Scientist: A loop tyrosine, with a leucine beside it, marks this site on a Microbispora peptidase.

The target sequence is: MVITAGHCVKLNGAFHANWVFVPGYDQGNRPNGTWPATTLLTTAQWNSGENMNYDVAAAVVAPQGGKSLTDVVGGQGVAFNQPRGRQTYAFGYPAGGPYDGSRLVYCSGRTFDDYLSSQDQGLSCGMTGGASGGPWFVNFSESTGGGMLNSVNSFKYNFASYWMFGPYFGPEAEAVYNTAQNAALT

The starting nanobody is: EVQLVESGGGLVQPGGSLRLSCAASGRTFSKYSFGWFRQAPGQEREFVALIRYDGSRTDYSDSAKGRFTISRDNAKNTVYLQMNSLKPEDTGVYFCAAIRLRGKVNEYWGQGTQVTVSS

This is the structural model for those sequences.
Amino acid sequence: MVITAGHCVKLNGAFHANWVFVPGYDQGNRPNGTWPATTLLTTAQWNSGENMNYDVAAAVVAPQGGKSLTDVVGGQGVAFNQPRGRQTYAFGYPAGGPYDGSRLVYCSGRTFDDYLSSQDQGLSCGMTGGASGGPWFVNFSESTGGGMLNSVNSFKYNFASYWMFGPYFGPEAEAVYNTAQNAALT
Amino acid sequence: EVQLVESGGGLVQPGGSLRLSCAASGRTFSKYSFGWFRQAPGQEREFVALIRYDGSRTDYSDSAKGRFTISRDNAKNTVYLQMNSLKPEDTGVYFCAAIRLRGKVNEYWGQGTQVTVSS
Repeated sequence: MVITAGHCVKLNGAFHANWVFVPGYDQGNRPNGTWPATTLLTTAQWNSGENMNYDVAAAVVAPQGGKSLTDVVGGQGVAFNQPRGRQTYAFGYPAGGPYDGSRLVYCSGRTFDDYLSSQDQGLSCGMTGGASGGPWFVNFSESTGGGMLNSVNSFKYNFASYWMFGPYFGPEAEAVYNTAQNAALT
Repeated sequence: EVQLVESGGGLVQPGGSLRLSCAASGRTFSKYSFGWFRQAPGQEREFVALIRYDGSRTDYSDSAKGRFTISRDNAKNTVYLQMNSLKPEDTGVYFCAAIRLRGKVNEYWGQGTQVTVSS
């Protein structure tokens, strides 16, 4: 499965059609091919009201050539119900200036609570539009590239371009993950 | 959507006080967080104060702390900025902003009210 933001699979009451994942994308290169989703899942709260506290989704992808996506590119662990305020790495392909959407970019730092309008976590991060759904890792190792997925890029306040916000991975996100994992086994 | 109208600006002497008001037109006032921002000529708009939608938290810029107080009155659909001990550096246009998260970040801005601090 691929974990992303809820708004990346459903927005304005409509699920997106023809959703695909392109692992290892770099400047137009697709070294691991293109993986269409067979199932798109989001939290009940995003599905019913597009609640920004629960902007989380999963895309189930079918095997290709008898291999799963994980068999081809590996996977990362996922962490739910964790303490807030942890050292975090966030990744994405921002496309708004100064970026052009073609390169992987990251931010890192300790997260903080959104005190203004959501229950999400904030991160010092200047990534722009196009980074949505990019992963947040705790326990990230720069030497191995391994970590535990703990959030995704969700939104920025227009007045604070230097902050990125991501949903807290609580029981609601865990329910999406479990449903998507069971769908992938069938 | 929400419309915002600021008032209470004017000319005041250094050390004086002003109370700014932000009247919100809308049936969902209690769902919005609010902020005050200011802009001097030739400068970028800067943060002054914020109040959370449920009133549970306020925050202030370093220049506003200890002198300015943000408050909200849900019964009157109005946000206030009490400004005390005013300095010439506080001169500018003061804007109210309403912020709500629903599907996306929804930010609405007033047209501003002029504050001038001079002798």

Numbering runs sequentially along each chain, without an antibody scheme. How do they meet?

Colleague: Every structure and binding effect here is predicted rather than measured. The nanobody's CDR1 and CDR2 meet the target loop carrying Y115, L116 and S117. CDR3 reaches target E50 and the stretch from F155 to F159.

Scientist: The first trial is R102K, in CDR3. What happens?

Colleague: Computed binding is about unchanged. Arginine and lysine are both positive, and both only graze target G49, E50 and M52. The starting design remains the running best.

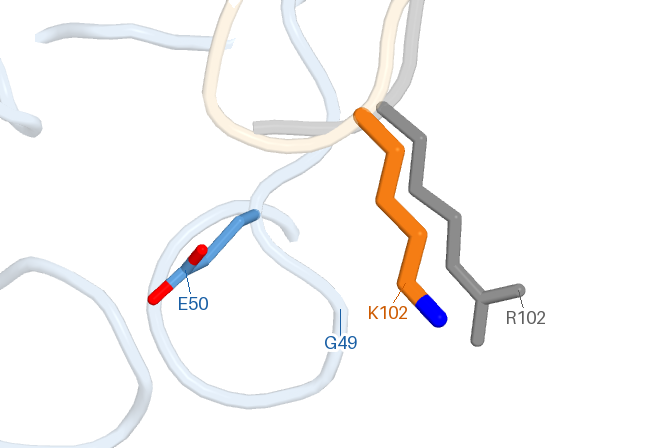
R102K near target G49 and E50, with the old side chain gray, the new orange and target residues blue. Each close-up shows one of several predicted models, with close polar atoms joined by dashes; some don't hold up in repeat predictions, and the text doesn't count them.

Scientist: What about L50Y, in CDR2?

Colleague: Expected affinity holds roughly level, so leucine stays. It rests against target Y115 and L116, whereas tyrosine leaves Y115 and adds hydrogen bonds to L116 and S117. Binder S33 also stops packing against L116, so gains and losses may cancel.

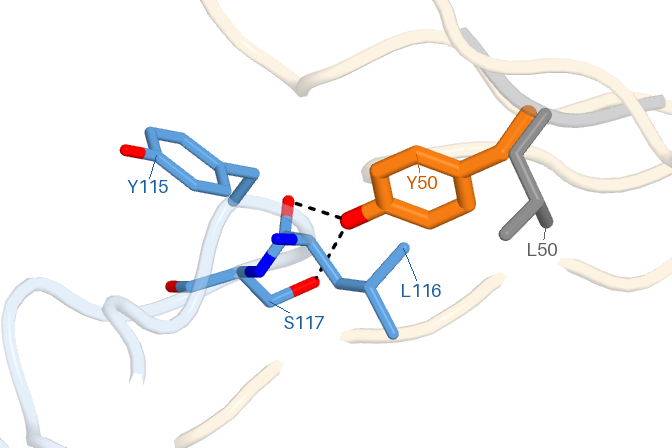
L50Y beside target Y115, L116 and S117.

Scientist: And L50N, G103F and E107R together?

Colleague: Computed binding goes far down. No reliable binding arrangement emerges. The original residues supply packing against target Y115 and L116 and hydrogen bonds to the backbones of target E50 and N158. All are at risk, so no single mutation takes the blame.

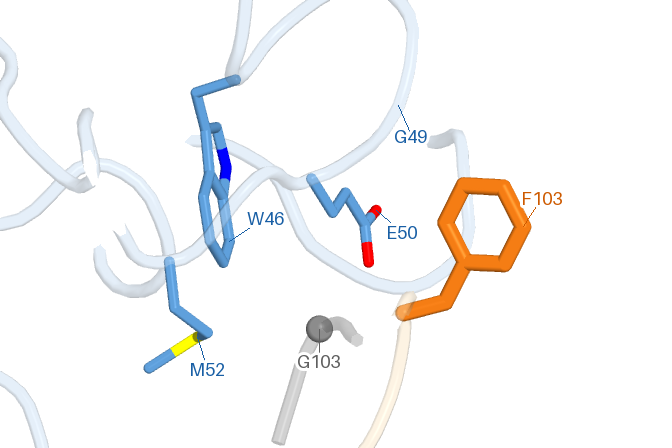
G103F with target W46, G49, E50 and M52.

Scientist: What does R102E do?

Colleague: It is expected to reduce affinity, and the nanobody's placement becomes uncertain. Arginine makes little contact, but it sits near target E50. Charge repulsion could explain why glutamate costs something while lysine is tolerated.

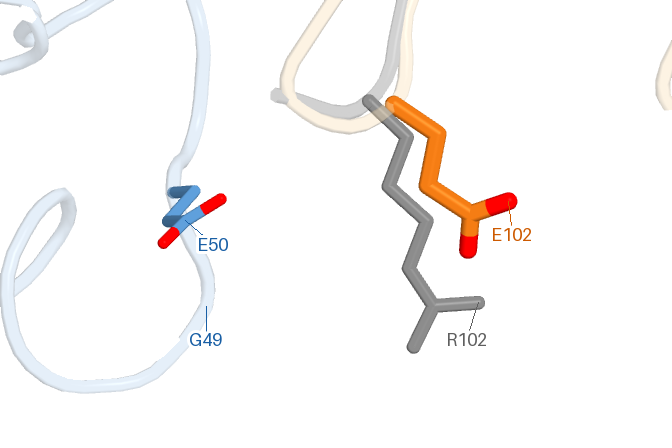
R102E near target G49 and E50.

Scientist: Suppose a trial combines L50F, I51T and L101R.

Colleague: Computed binding drops steeply, with no dependable structure. Binder I51 only skims target L116, while L50 packs against that loop, and binder L101 nestles among target M52, S117, S118, F155 and Y157. A charge in that partly hydrophobic pocket is a plausible problem, though it isn't isolated.

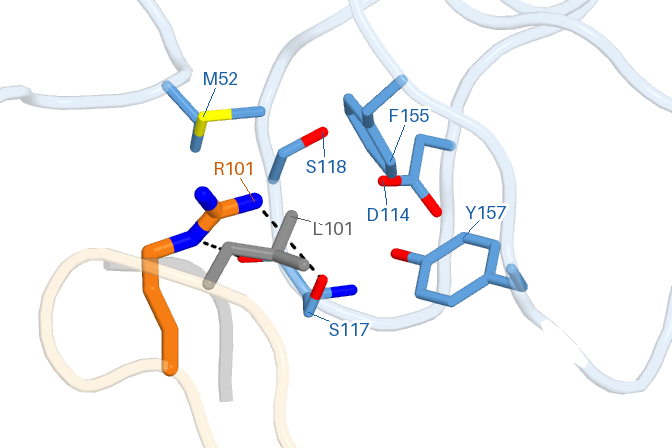
L101R among target M52, D114, S117, S118, F155 and Y157.

Scientist: How do D59Y, R102K and N106Y fare together?

Colleague: Computed binding goes up, and all three enter the running best. Binder Y59 keeps aspartate's packing against target Y115 without its hydrogen bond, perhaps profiting from two aromatic rings meeting. Binder K102 remains peripheral, and neither residue at 106 makes lasting contact. Binder E107 gains a hydrogen bond to the target's F159 backbone, while binder S33 loses its packing against L116. This trial alone can't apportion credit.

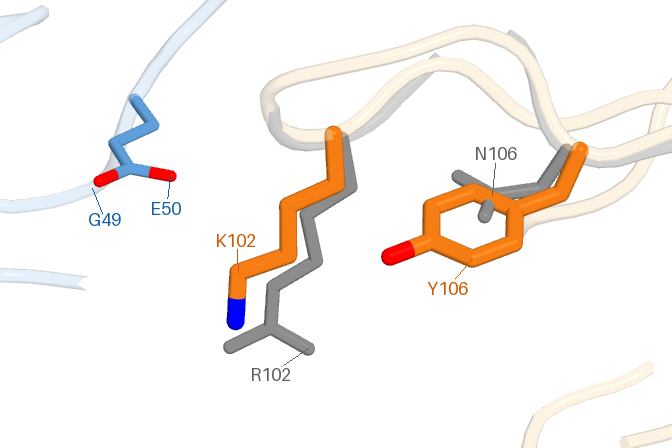
R102K and N106Y, with target G49 and E50.

Scientist: From there, what about Y59F, G103F and E107H?

Colleague: They are expected to reduce affinity greatly, and the complex can't be modelled reliably. They remove a hydroxyl near target Y115, add bulk beside target E50, and replace the glutamate bonded to the target's N158 and F159 backbone. Any of these could contribute.

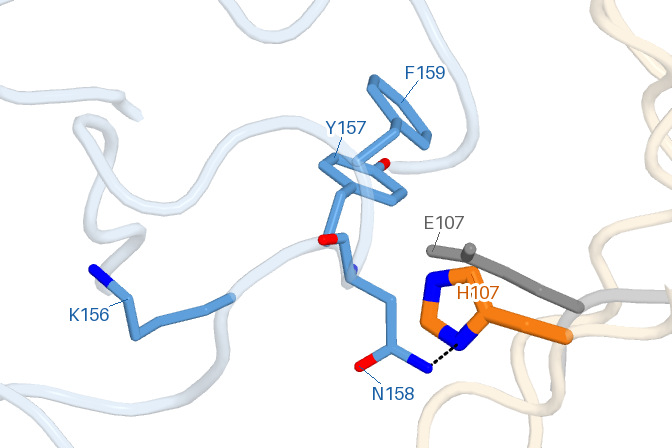
E107H beside target K156, Y157, N158 and F159.

Scientist: Does R52Q, in CDR2, change anything?

Colleague: Computed binding hardly moves, and arginine stays. It packs against target L116 and hydrogen-bonds to the S118 backbone, while glutamine bonds to the Y115 and L116 backbone instead. Binder F47 gains contact with L116, but binder S33 loses its bond to S117, and binder I99 and E107 lose contacts with F159. It looks like an even trade.

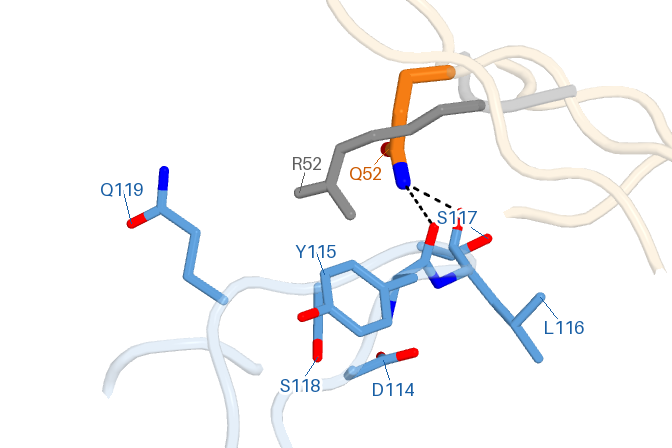
R52Q along the target stretch from D114 to Q119.

Scientist: And G103K by itself?

Colleague: Computed binding goes down sharply, leaving no trustworthy arrangement. The glycine's backbone hydrogen-bonds to that of target E50. Such a close approach may leave no room for a side chain, which also fits both trials containing G103F.

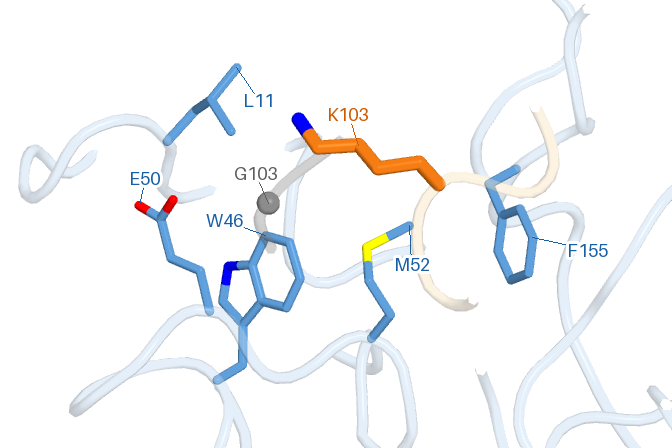
G103K laid onto the earlier pose, with target L11, W46, E50, M52 and F155.

Scientist: What comes of R52I?

Colleague: This mutation is expected to reduce affinity. Isoleucine only brushes target L116 and loses the bond to the S118 backbone. Binder S33 loses its bonds to that loop, and binder I99 slips off target F159. Unlike arginine and glutamine, isoleucine's side chain can't donate hydrogen bonds, which may be the difference.

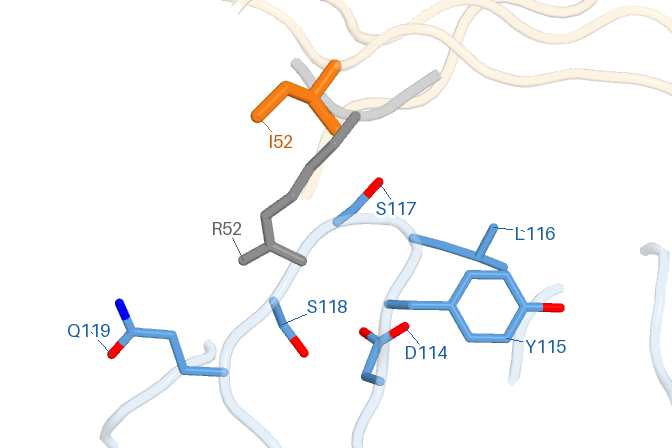
R52I along the target stretch from D114 to Q119.

Scientist: How about Y53P, Y59R and V105I?

Colleague: Computed binding goes down, and the nanobody shifts. Proline loses tyrosine's contact with target S117, arginine lies against target F112 and Y115, and isoleucine keeps valine's partners, target F155 and Y157. New contacts form through binder S33 and E44, but S33 loses its bond to S117, and binder I99 and L101 leave Y157 and F155, respectively. Looser aromatic packing may matter, but the mutations' effects can't be separated.

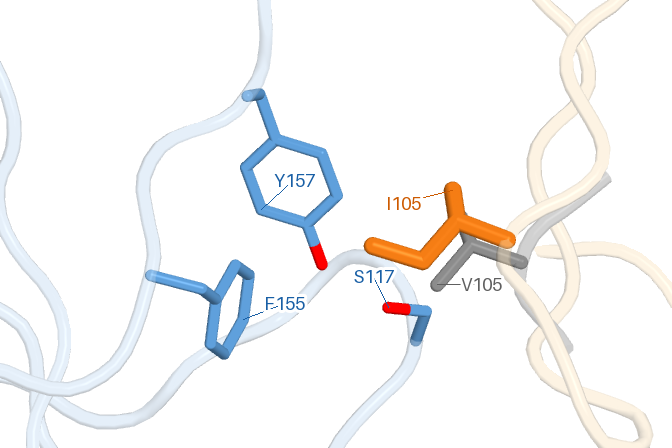
V105I with target S117, F155 and Y157, the old binder laid onto the new pose.

Scientist: What does I99F do in CDR3?

Colleague: It is expected to enhance affinity, and it joins the running best. Both residues contact target Y157 and F159, but a ring probably fits those aromatics better. Binder F47 and R52 gain packing against target Y115 and S117, respectively, although binder S33 loses its bond to S117.

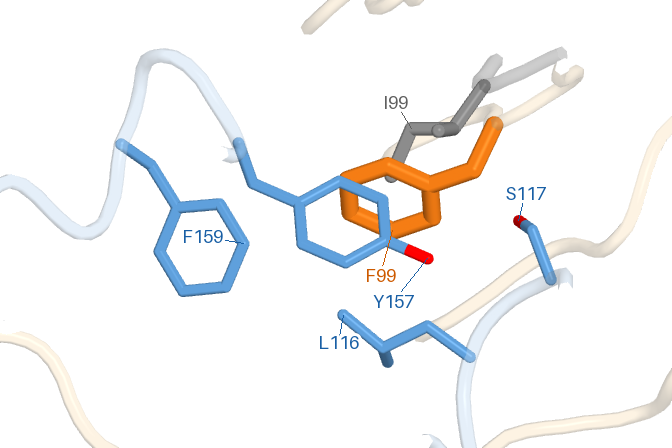
I99F among target L116, S117, Y157 and F159.

Scientist: And Y59D, restoring the starting residue?

Colleague: Computed binding goes down, so tyrosine stays. Aspartate scarcely reaches target Y115 now, and binder S33 loses its bond to the L116 backbone. This suggests that Y59 contributes to the earlier triple mutation's gain.

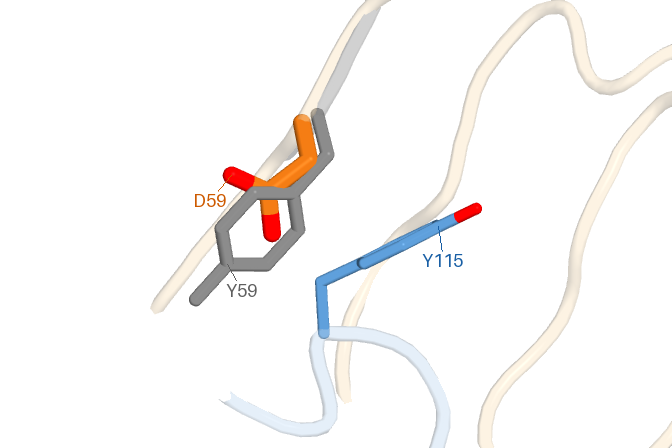
Y59D beside target Y115.

Scientist: What about Y53E?

Colleague: Computed binding goes up, making this the running best. Tyrosine by now only grazes target S117, glutamate has no stable partner, and binder R52 loses a bond to the target's D114 backbone. The contacts don't explain the gain.

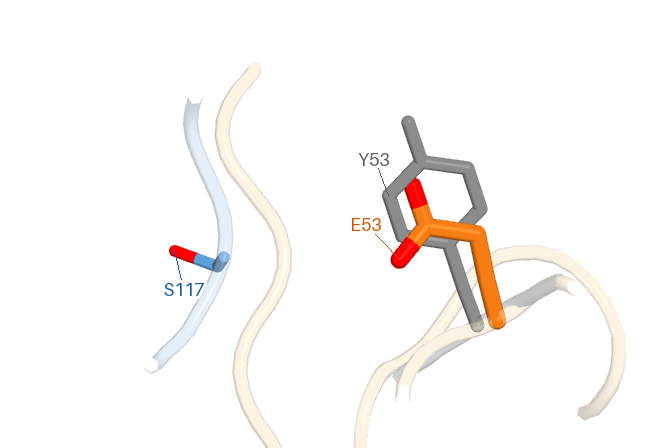
Y53E near target S117.

Scientist: How does R52F fare?

Colleague: A large reduction in affinity is expected. Phenylalanine packs against target Y115, L116 and S117, and binder F47 gains contact with L116, but arginine's hydrogen bonds to the S117 and S118 backbone disappear. Extra packing apparently can't replace them.

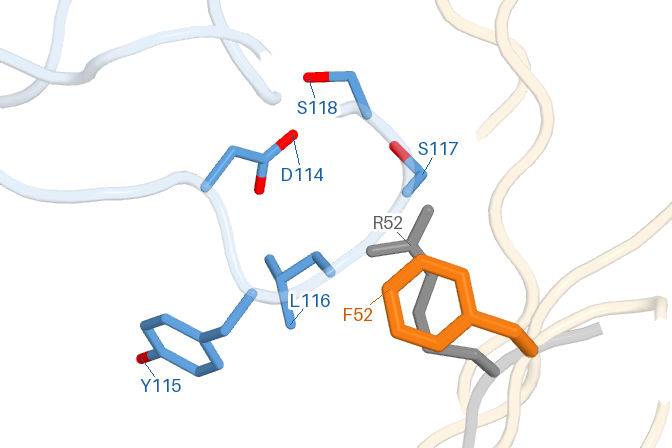
R52F along the target loop from D114 to S118.

Scientist: And L50F alone?

Colleague: Computed binding goes down. Both side chains rest against target L116, and binder S33 even regains its bond to S117, so the contacts give no clear cause. Perhaps a ring fits awkwardly here, a cost tyrosine could offset with hydrogen bonds.

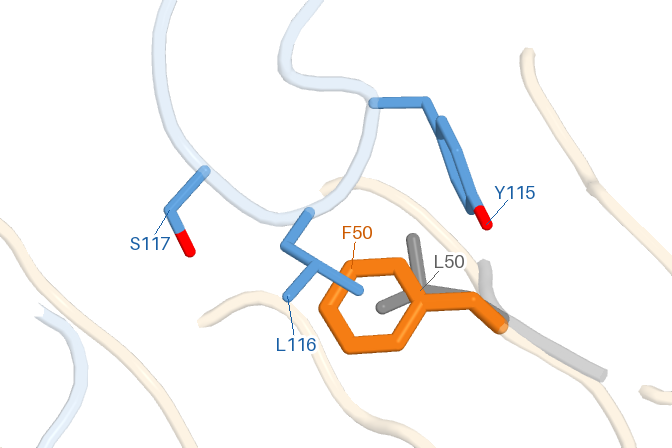
L50F beside target Y115, L116 and S117.

Scientist: What happens with S33G, in CDR1?

Colleague: It is expected to reduce affinity. Serine hydrogen-bonds to the target's L116 backbone, while glycine makes no persistent contact. The hydroxyl probably helps anchor that loop.

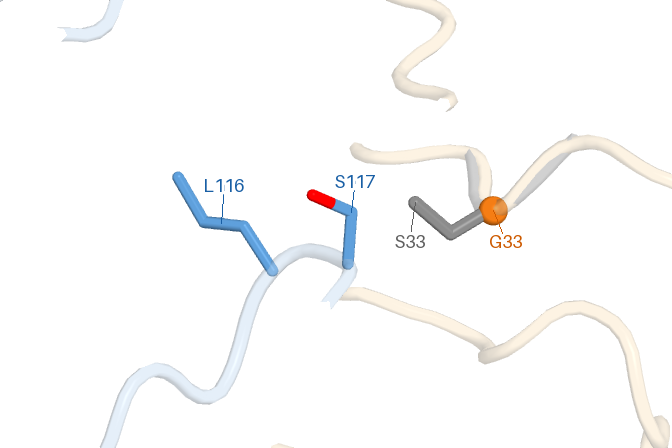
S33G near target L116 and S117.

Scientist: And F99G?

Colleague: Computed binding goes far down, and no convincing complex emerges. Phenylalanine bridges target L116, Y157 and F159, so removing its side chain probably leaves a cavity between the two loops.

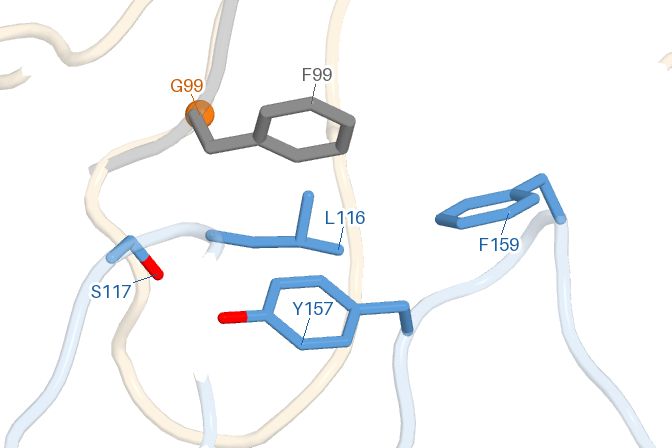
F99G laid onto the earlier pose, with target L116, S117, Y157 and F159.

Scientist: Which design is best overall?

Colleague: The one carrying Y53E, D59Y, I99F, R102K and N106Y. Its computed binding is far above the start's, and its interface is predicted with confidence.

Its sequence is: EVQLVESGGGLVQPGGSLRLSCAASGRTFSKYSFGWFRQAPGQEREFVALIREDGSRTYYSDSAKGRFTISRDNAKNTVYLQMNSLKPEDTGVYFCAAFRLKGKVYEYWGQGTQVTVSS

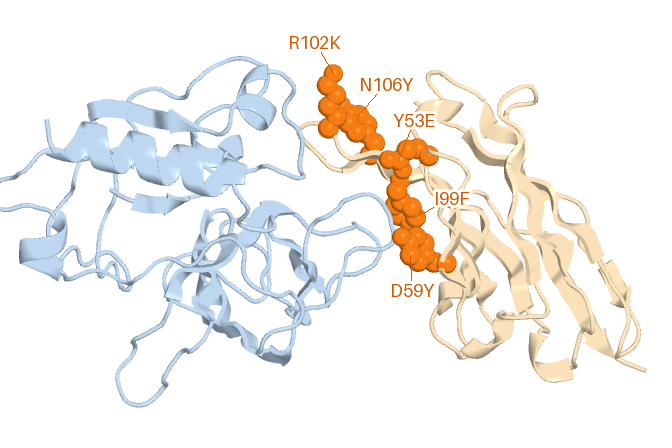
The whole final complex, target pale blue and binder pale orange, with side chains that differ from the start as orange spheres.

Scientist: So what does this target want from a binder?

Colleague: The predictions favor aromatics against its aromatics: binder F99 against target Y157 and F159, and binder Y59 against target Y115. The binder's L101, V105 and framework residues F37, F47 and W109 extend that hydrophobic surface, though none is varied alone. They also favor hydrogen bonds to the target's backbone, from serine at binder position 33, a donor such as arginine or glutamine at 52, and glycine's backbone at 103. Binder E107 makes such bonds too, and glutamate is preferred to tyrosine at 53 for unclear reasons.

On the binder, the predictions argue against hydrophobic replacements at 52, phenylalanine at 50, negative charge at 102, bulk at 103, and stripping the side chain from 33 or 99.